The target is a sigma-70 family RNA polymerase sigma factor from the Bacteroidota/Chlorobiota group.

Target sequence: MNMKMDFFKAVLTHDQDTLNSLLPRLTTELQLYLQRHYQADPPDAQDAVQSALLYVIEKIHSQSLHTPEAALKYLYLTSRHRYLRTIYQSKKLVFMTNERQEPFVNDSQVDTLIFLEERGALEECIAKLNDESQRFVRALLQSPPLSTEALAREFGCRETTIWVRKHRLTALLARCVEASM

Starting minibinder: MFIFKFFKRFPKFGDDEEDRWLNYMLMWIRAYRDFMANNDSDDPEDFKEFMDQFEERFKKFFKKR

The predicted pose of the binder on its target:
């Protein structure tokens, strides 16, 4: 059974029988993920997973998620976001939590917690690159941005070589960051 | 495609150039990840189009500063 394909299709087509058969296994897998990687207490993991499932199902229905791979990955990311938000609020206590009473999820707040974690992972991944690759990556997204033509001149290669390098290093960093989380 | 969503969610980025650069680089990596997850394409021209859209939005972000 291809769980990510079956989950996505069942949500998209409102197939409640399939969802009812899949959700226990998917919930268990997500809870175990949080417990293994963040040593989450089971009740906190269960709450985070339930919240993430509702959010992702709504995103599939609104067509904000278009593939089974995106839906499943977003489900893992959202589960992590919701769990970390719970721990952050619990450890910071009530003194500073009143601003968290908005009825709508503030995606920037959830994304900020994950953004900072991924940022640290990205720093580590860049540090693993050899010196030339680090110099190339640092030349990307400069202020002001360099054109592909300017990058080709700086690195002494053709513009097509710049596109190949951008793609290769972007993919490598994306995989490295994902593996580090 | 959610590249423009990320730009809206992080209107303020760090106060020094290295901090801002790292934030922008992470936005790039996240946008790439979402692009690959949503498009399941090996075609190099799809990546080039993704690059062009991100860089154009990035340039506009600087012009609004």
């Amino acid at each position: 059974m291809n769980m990510k394909m079956d989950f996505f299709k069942a949500v998209l087509t409102h197939d409640q029988d399939t969802l009812n058969s899949l959700l226990p296994r998917l919930t268990t897998e997500l809870q175990l993920y949080l417990q293994r990687h963040y040593q989450a207490d089971p009740p906190d993991a269960q709450d985070a997973v339930q919240s993430a499932l509702l959010y992702v199902i709504e995103k599939i229905h609104s067509q904000s998620l278009h593939t089974p791979e995106a839906a499943l990955k977003y489900l893992y990311l959202t589960s992590r976001h919701r769990y970390l938000r719970t721990i952050y609020q619990s450890k910071k206590l009530v003194f500073m939590t009143n601003e968290r009473q908005e009825p709508f999820v503030n995606d920037s707040q959830v994304d900020t917690l994950i953004f900072l974690e991924e940022r640290g992972a990205l720093e580590e991944c860049i540090a693993k690159l050899n010196d030339e690759s680090q110099r190339f990556v640092r030349a990307l997204l400069q202020s002001p941005p360099l054109s592909t033509e300017a990058l080709a001149r700086e690195f002494g290669c053709r513009e097509t070589t710049i596109w190949v390098r951008k793609h290769r290093l972007t993919a490598l960093l994306a995989r490295c960051v994902e593996a580090s989380m | 495609m959610f590249i423009f969503k990320f730009f809206k969610r992080f209107p303020k980025f760090g106060d020094d150039e290295e901090d801002r650069w790292l934030n922008y680089m992470l936005m790039w990596i996240r946008a790439y990840r979402d692009f690959m997850a949503n498009n399941d394409s090996d075609d190099p021209e799809d990546f080039k189009e993704f690059m062009d859209q991100f860089e154009e939005r990035f340039k506009k972000f600087f012009k609004k500063r």

Every structure and effect on binding described here is computed, not measured.

Q: Binder W21 rests against target I126, V137 and R138 and hydrogen-bonds to the L140 backbone; binder M36 makes no lasting contact. Do W21F and M36L affect binding at all?

A: Yes, they are predicted to weaken it, so the starting design remains the baseline. F21 keeps the packing but lacks tryptophan's ring NH and loses the hydrogen bond, a plausible cost. L36 stays off the interface.

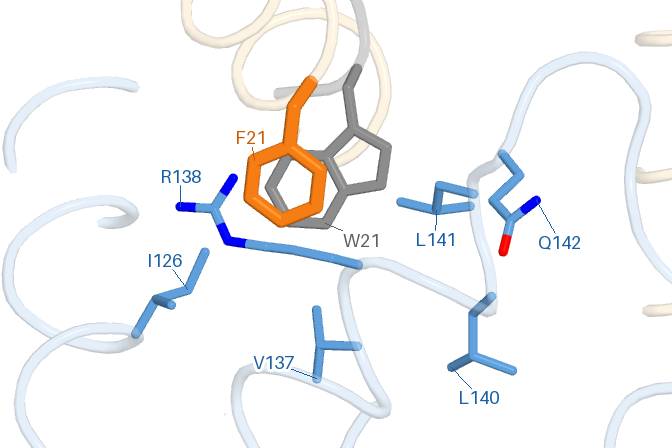
W21F by target I126, V137 and L140, with the old side chain gray, the new one orange and the target blue. Only one of the repeated predictions is pictured each time, with dashes for its possible hydrogen bonds; the discussion ignores those that don't recur across predictions.

Q: Binder N23 and L26 both touch target F115 and R119, with N23 hydrogen-bonding to the arginine. Can I order N23Y with L26M without losing binding?

A: No, predicted binding drops sharply. The variant cannot be placed reliably, though tyrosine may be too bulky for asparagine's spot.

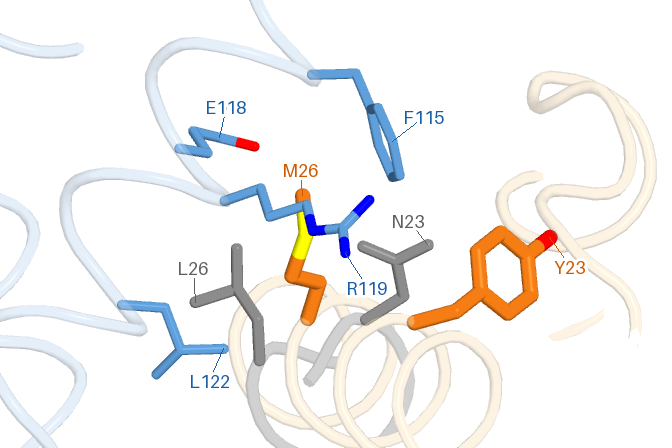
N23Y and L26M near target F115, E118, R119 and L122.

Q: Binder M1, K5 and R9 are loop residues without steady partners, while N23 meets target F115 and R119 from the first helix. Should the combination M1F, K5L, R9Q and N23P be avoided?

A: Yes, computed binding falls steeply, leaving no dependable pose. Proline is the likeliest culprit, since it disrupts helices and cannot replace asparagine's side-chain hydrogen bond.

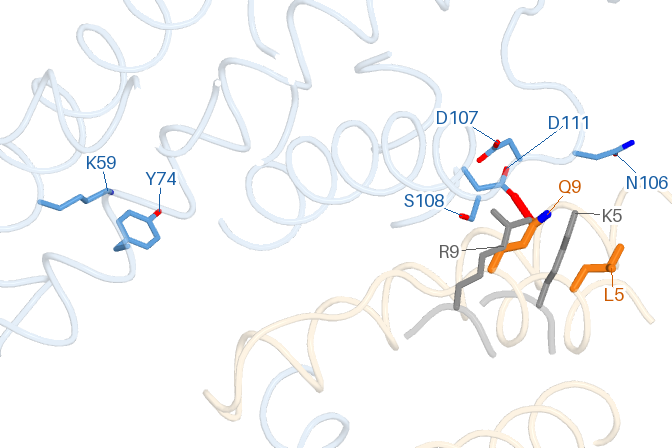
R9Q and K5L with target Y74, N106, D107 and D111.

Q: Binder L22 lies against target R119, L122 and E123, and binder Y32 against H167, T170, A171 and A174. Binder A37 and F62 touch target A70 and S143, respectively. Do L22I, Y32H, A37Q and F62V change anything?

A: Yes, modelled binding is far weaker and the arrangement uncertain. Reshaping two well-packed helix residues may be responsible, but no swap is isolated.

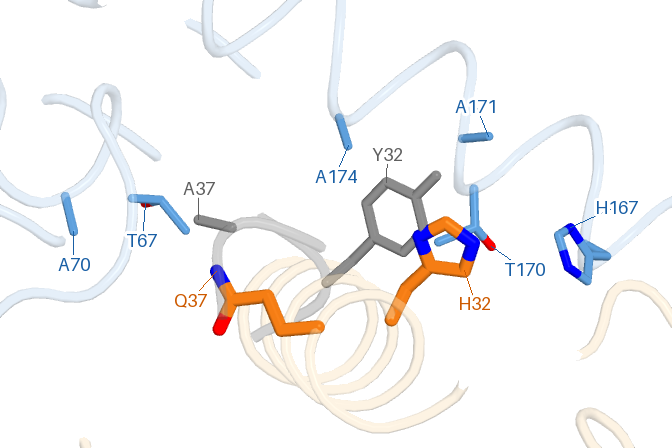
Y32H and A37Q near target A70, H167, T170 and A174.

Q: Binder M25, in the first helix, touches target L122 and V137; binder P44, in the second, has no regular partner. Can I order M25A with P44A without worry?

A: Yes, predicted binding improves, and this becomes the baseline. Both alanines only graze the target, but the binder resettles: its W28 gains target L140 and L173, and its Y24 gains L141, while its W21 loses the backbone hydrogen bond. A smaller residue at 25 may let its neighbors seat better, though removing proline could also help.

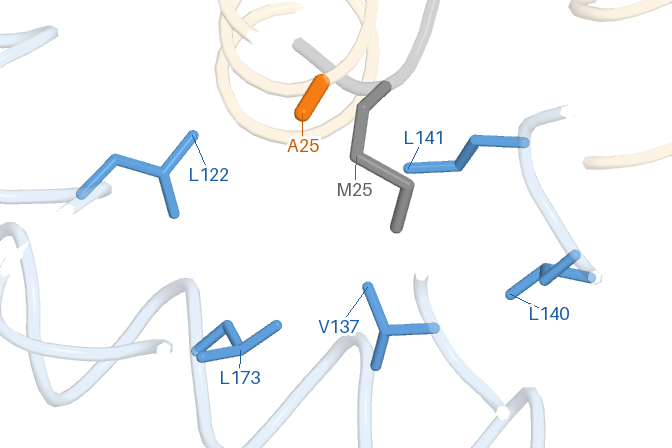
M25A among target L122, V137, L140, L141 and L173.

Q: Binder F10 touches target F115. Binder W28 nestles among target L140, L141, L173 and T170, hydrogen-bonding to the last. Should F10K with W28Q be avoided?

A: Yes, expected binding plunges, and no trustworthy pose emerges. Glutamine probably cannot fill tryptophan's largely hydrophobic site, although this step cannot separate the swaps.

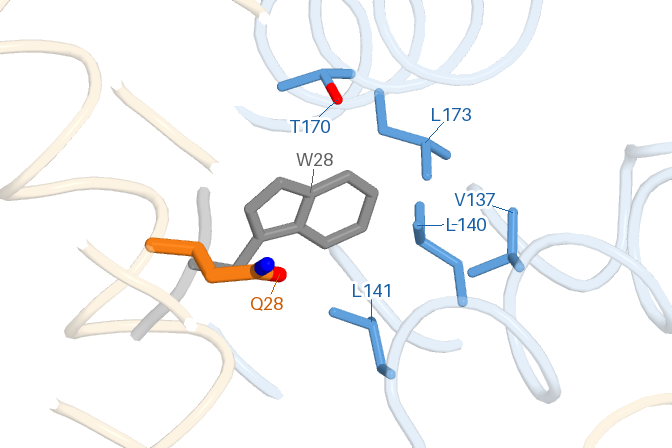
W28Q, overlaid on the earlier pose, with target L140, L141, T170 and L173.

Q: Binder I3 has no stable contact, F10 meets target F115, and binder W21 and Y24 share target L141, with W21 also covering I126, V137 and R138. Do I3K, F10K, W21F and Y24H do anything to binding?

A: Yes, they strengthen it in the model, and all four join the baseline. H24 hydrogen-bonds to the target's L141 backbone. Neither lysine engages, but the pose moves and binder F7, P11 and F13 gather on target F115. F21 retains the packing, and W21F may cost less now because tryptophan's hydrogen bond is already gone.

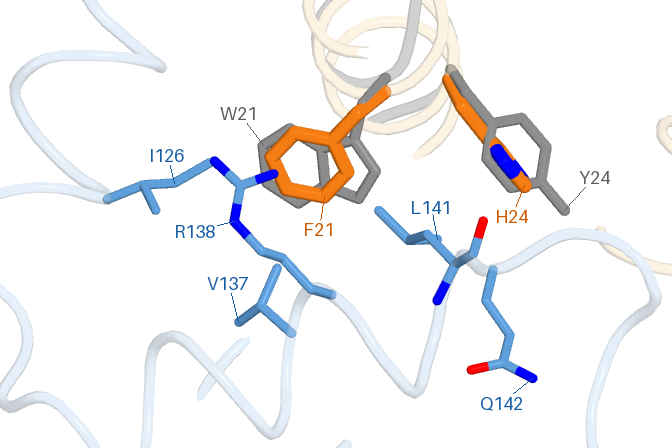
W21F and Y24H beside target I126, V137, R138 and L141.

Q: Binder F7 leans on target F115, while binder F50 has no consistent partner. Can I order F7Y with F50Y without sacrificing binding?

A: No, binding is predicted to drop. Y7 adds target D111, but the binder shifts, its P11 leaving target F115 and its W28 leaving L173. Those hydrophobic losses may outweigh the gains.

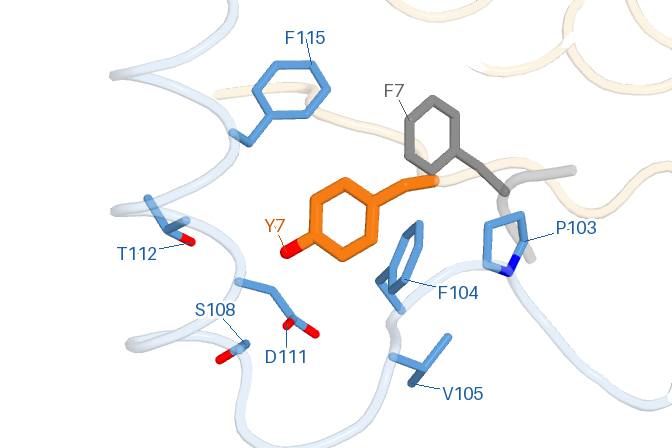
F7Y, superimposed in the new pose, near target D111, T112 and F115.

Q: Binder F7 and P11 touch target F115; binder A37 grazes target T67 and A70, and binder D52 grazes W163. Should the set F7Y, P11G, A37E and D52T be avoided?

A: Not necessarily; it is computed to be about neutral, and the baseline stands. Binder positions 11 and 13 lose target F115, perhaps offset by a salt bridge from binder E55 to target K166. Y7 keeps its contact, hinting that F50Y is the previous step's problem.

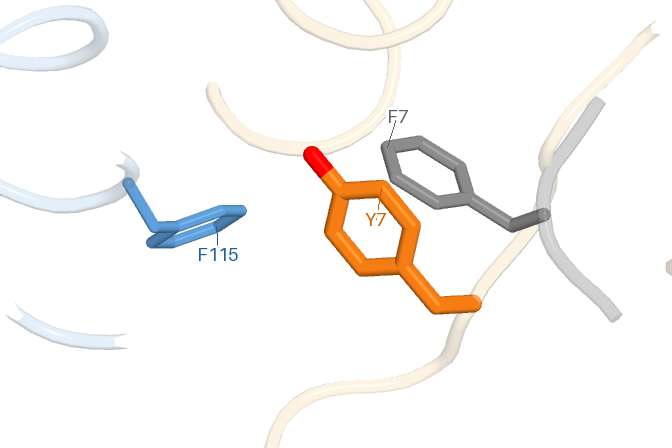
F7Y, superimposed in the new pose, beside target F115.

Q: Binder R30 touches target F115 and salt-bridges to E118, while binder F47 contacts target W163, K166, H167 and T170. Binder A37 and D43 only skim the surface. Do R30Q, A37L, D43E and F47H matter?

A: Yes, they greatly weaken predicted binding. Q30 trades the salt bridge for a hydrogen bond, and H47 holds only target H167. Losing both charge pairing and broad aromatic packing probably outweighs L37's contact with target A70.

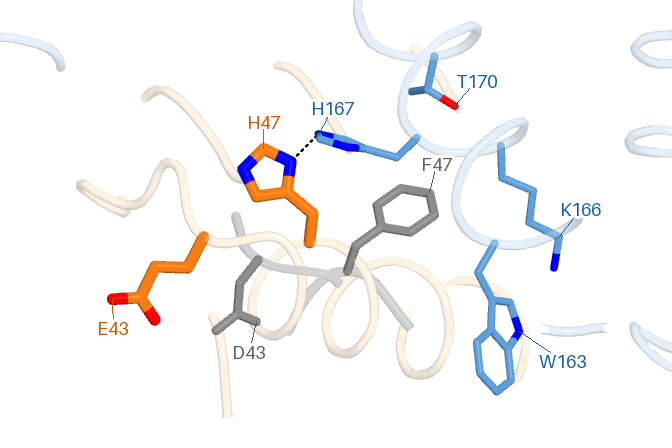
F47H and D43E by target W163, K166, H167 and T170.

Q: Binder E18 pairs with target R138 near the like-charged E123, and binder F21 covers the target's I126 patch. Binder L22 meets target R119 and E123, and binder N38 meets H66. Can I safely order E18D, F21L, L22I and N38L?

A: No, expect a large loss of binding. With no reliable structure, contacts cannot explain it, though aspartate's shorter reach and the missing aromatic ring are candidates.

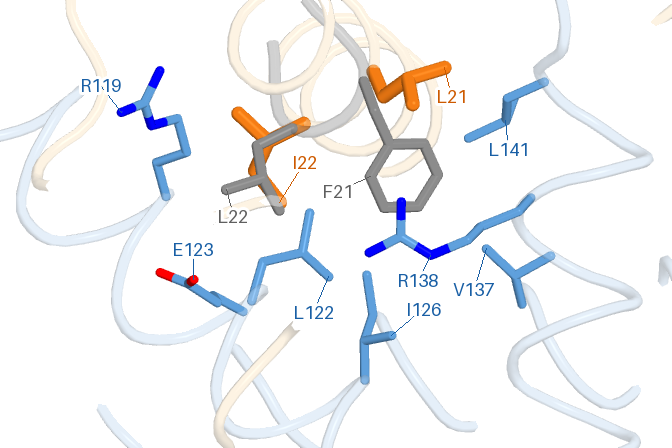
F21L and L22I, overlaid on the earlier pose, with target R119, E123, I126 and V137.

Q: Binder F13 sits on target T112, F115 and L116, and binder F47 on the patch around target K166. Should F13Y with F47Y be avoided?

A: Yes, modelled binding drops. Both rings keep their partners, Y13 gains a backbone hydrogen bond to target R119, and Y47 bonds to target T170 and the K166 backbone. The contacts don't explain the loss; stripping water from the hydroxyls may cost more than the bonds repay.

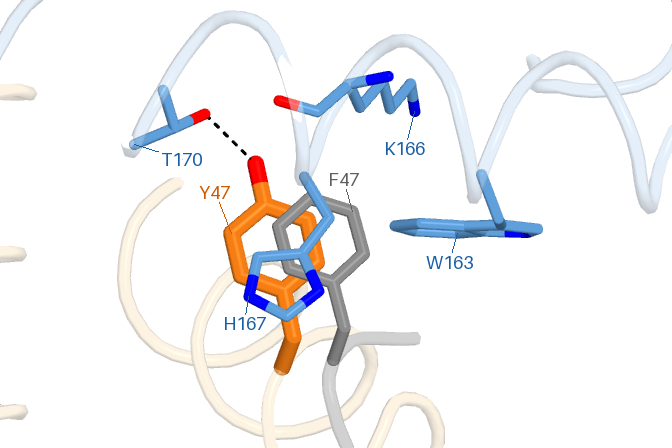
F47Y with target W163, K166, H167 and T170.

Q: Binder P11 and R30 touch target F115, with R30 also pairing with E118. Binder F21 covers the target's I126 patch, and binder I29 fits among target L122, T170, L173 and A174. Do P11Y, F21W, I29E and R30L alter binding?

A: Yes, it is predicted to be much weaker, with no clear pose. Tryptophan fits at 21 in earlier designs, so suspicion falls more on burying a charge at 29 and removing the salt bridge at 30.

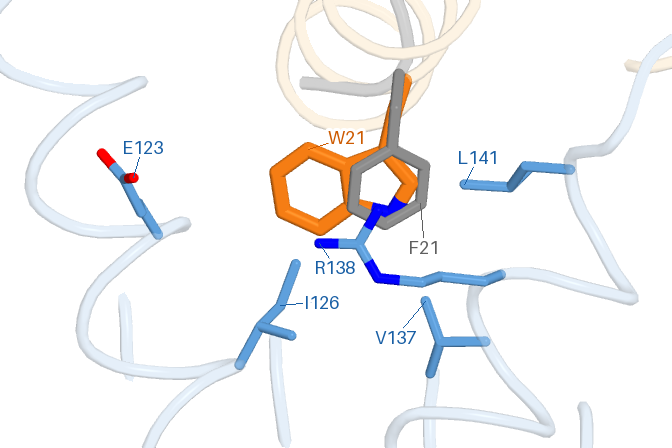
F21W, overlaid on the earlier pose, near target I126, V137, R138 and L141.

Q: Binder W28 occupies the site lined by target L140, L141, T170 and L173, and binder K48 lies on target W163. Can I order W28Q with K48E and keep binding?

A: No, computed binding falls a long way. Q28 retains only target L141, and binder L26 and I29 slip off target L122. E48 gains a salt bridge to target K166, apparently too little to replace the tryptophan.

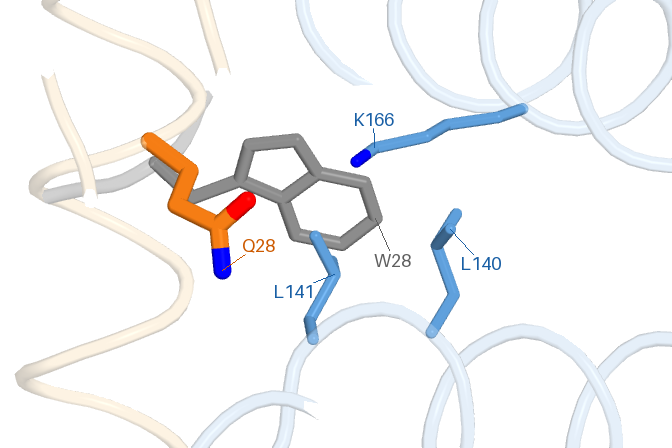
W28Q, superimposed in the new pose, with target L140, L141 and K166.

Q: Binder D19 forms a salt bridge with target R119, and binder K48 touches target W163. Should D19N with K48R be avoided?

A: Yes, the predicted loss is large. N19 merely brushes target R119, whereas R48 still touches W163. The binder shifts, and its F7, W28 and F47 lose packing, suggesting that the salt bridge helps position the whole interface.

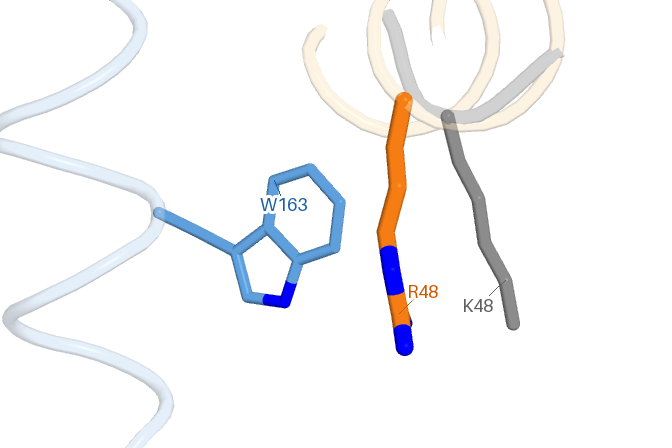
K48R, superimposed in the new pose, beside target W163.

Q: Binder H24 bonds to the target's L141 backbone, and binder I29 packs by target L122 and L173. Binder A25 and E55 lightly touch target L141 and L140, respectively. Do H24Y, A25F, I29V and E55W make any difference?

A: Yes, modelled binding weakens greatly, and the placement is unreliable. Phenylalanine at 25 may crowd the interface, consistent with the earlier gain involving alanine, but the other swaps could contribute.

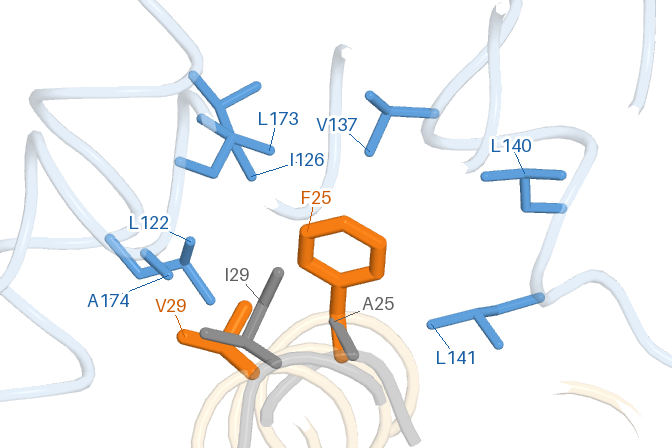
I29V and A25F among target L122, I126, L141 and L173.

The best design carries I3K, F10K, W21F, Y24H, M25A and P44A. Its interface is confidently modelled, and its predicted binding is far better than the starting design's.

Final sequence: MFKFKFFKRKPKFGDDEEDRFLNHALMWIRAYRDFMANNDSDDAEDFKEFMDQFEERFKKFFKKR

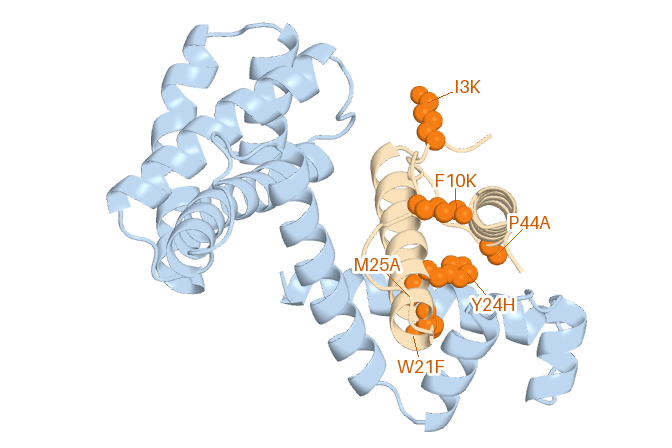
The final complex, with the target pale blue, the binder pale orange and side chains changed from the start as orange spheres.

The predictions favor a first helix that presents hydrophobic side chains to the target's L122, I126, L141 and L173: an aromatic ring at binder position 21, leucine at 26, tryptophan at 28 and isoleucine at 29, with a small residue at 25. Around that core, they favor binder D19 and N23 facing target R119, binder R30 facing target E118, and binder H24 reaching the target's L141 backbone. Nonpolar loop residues cover target F115, and binder F47 covers the patch around target W163.

Because the swaps come in groups, individual lessons remain inferences. The predictions argue against proline within the first helix, polar replacements at 28 or 29, bulk at 25 and neutralizing 19 or 30, and they give no assurance that extra hydrogen bonds help.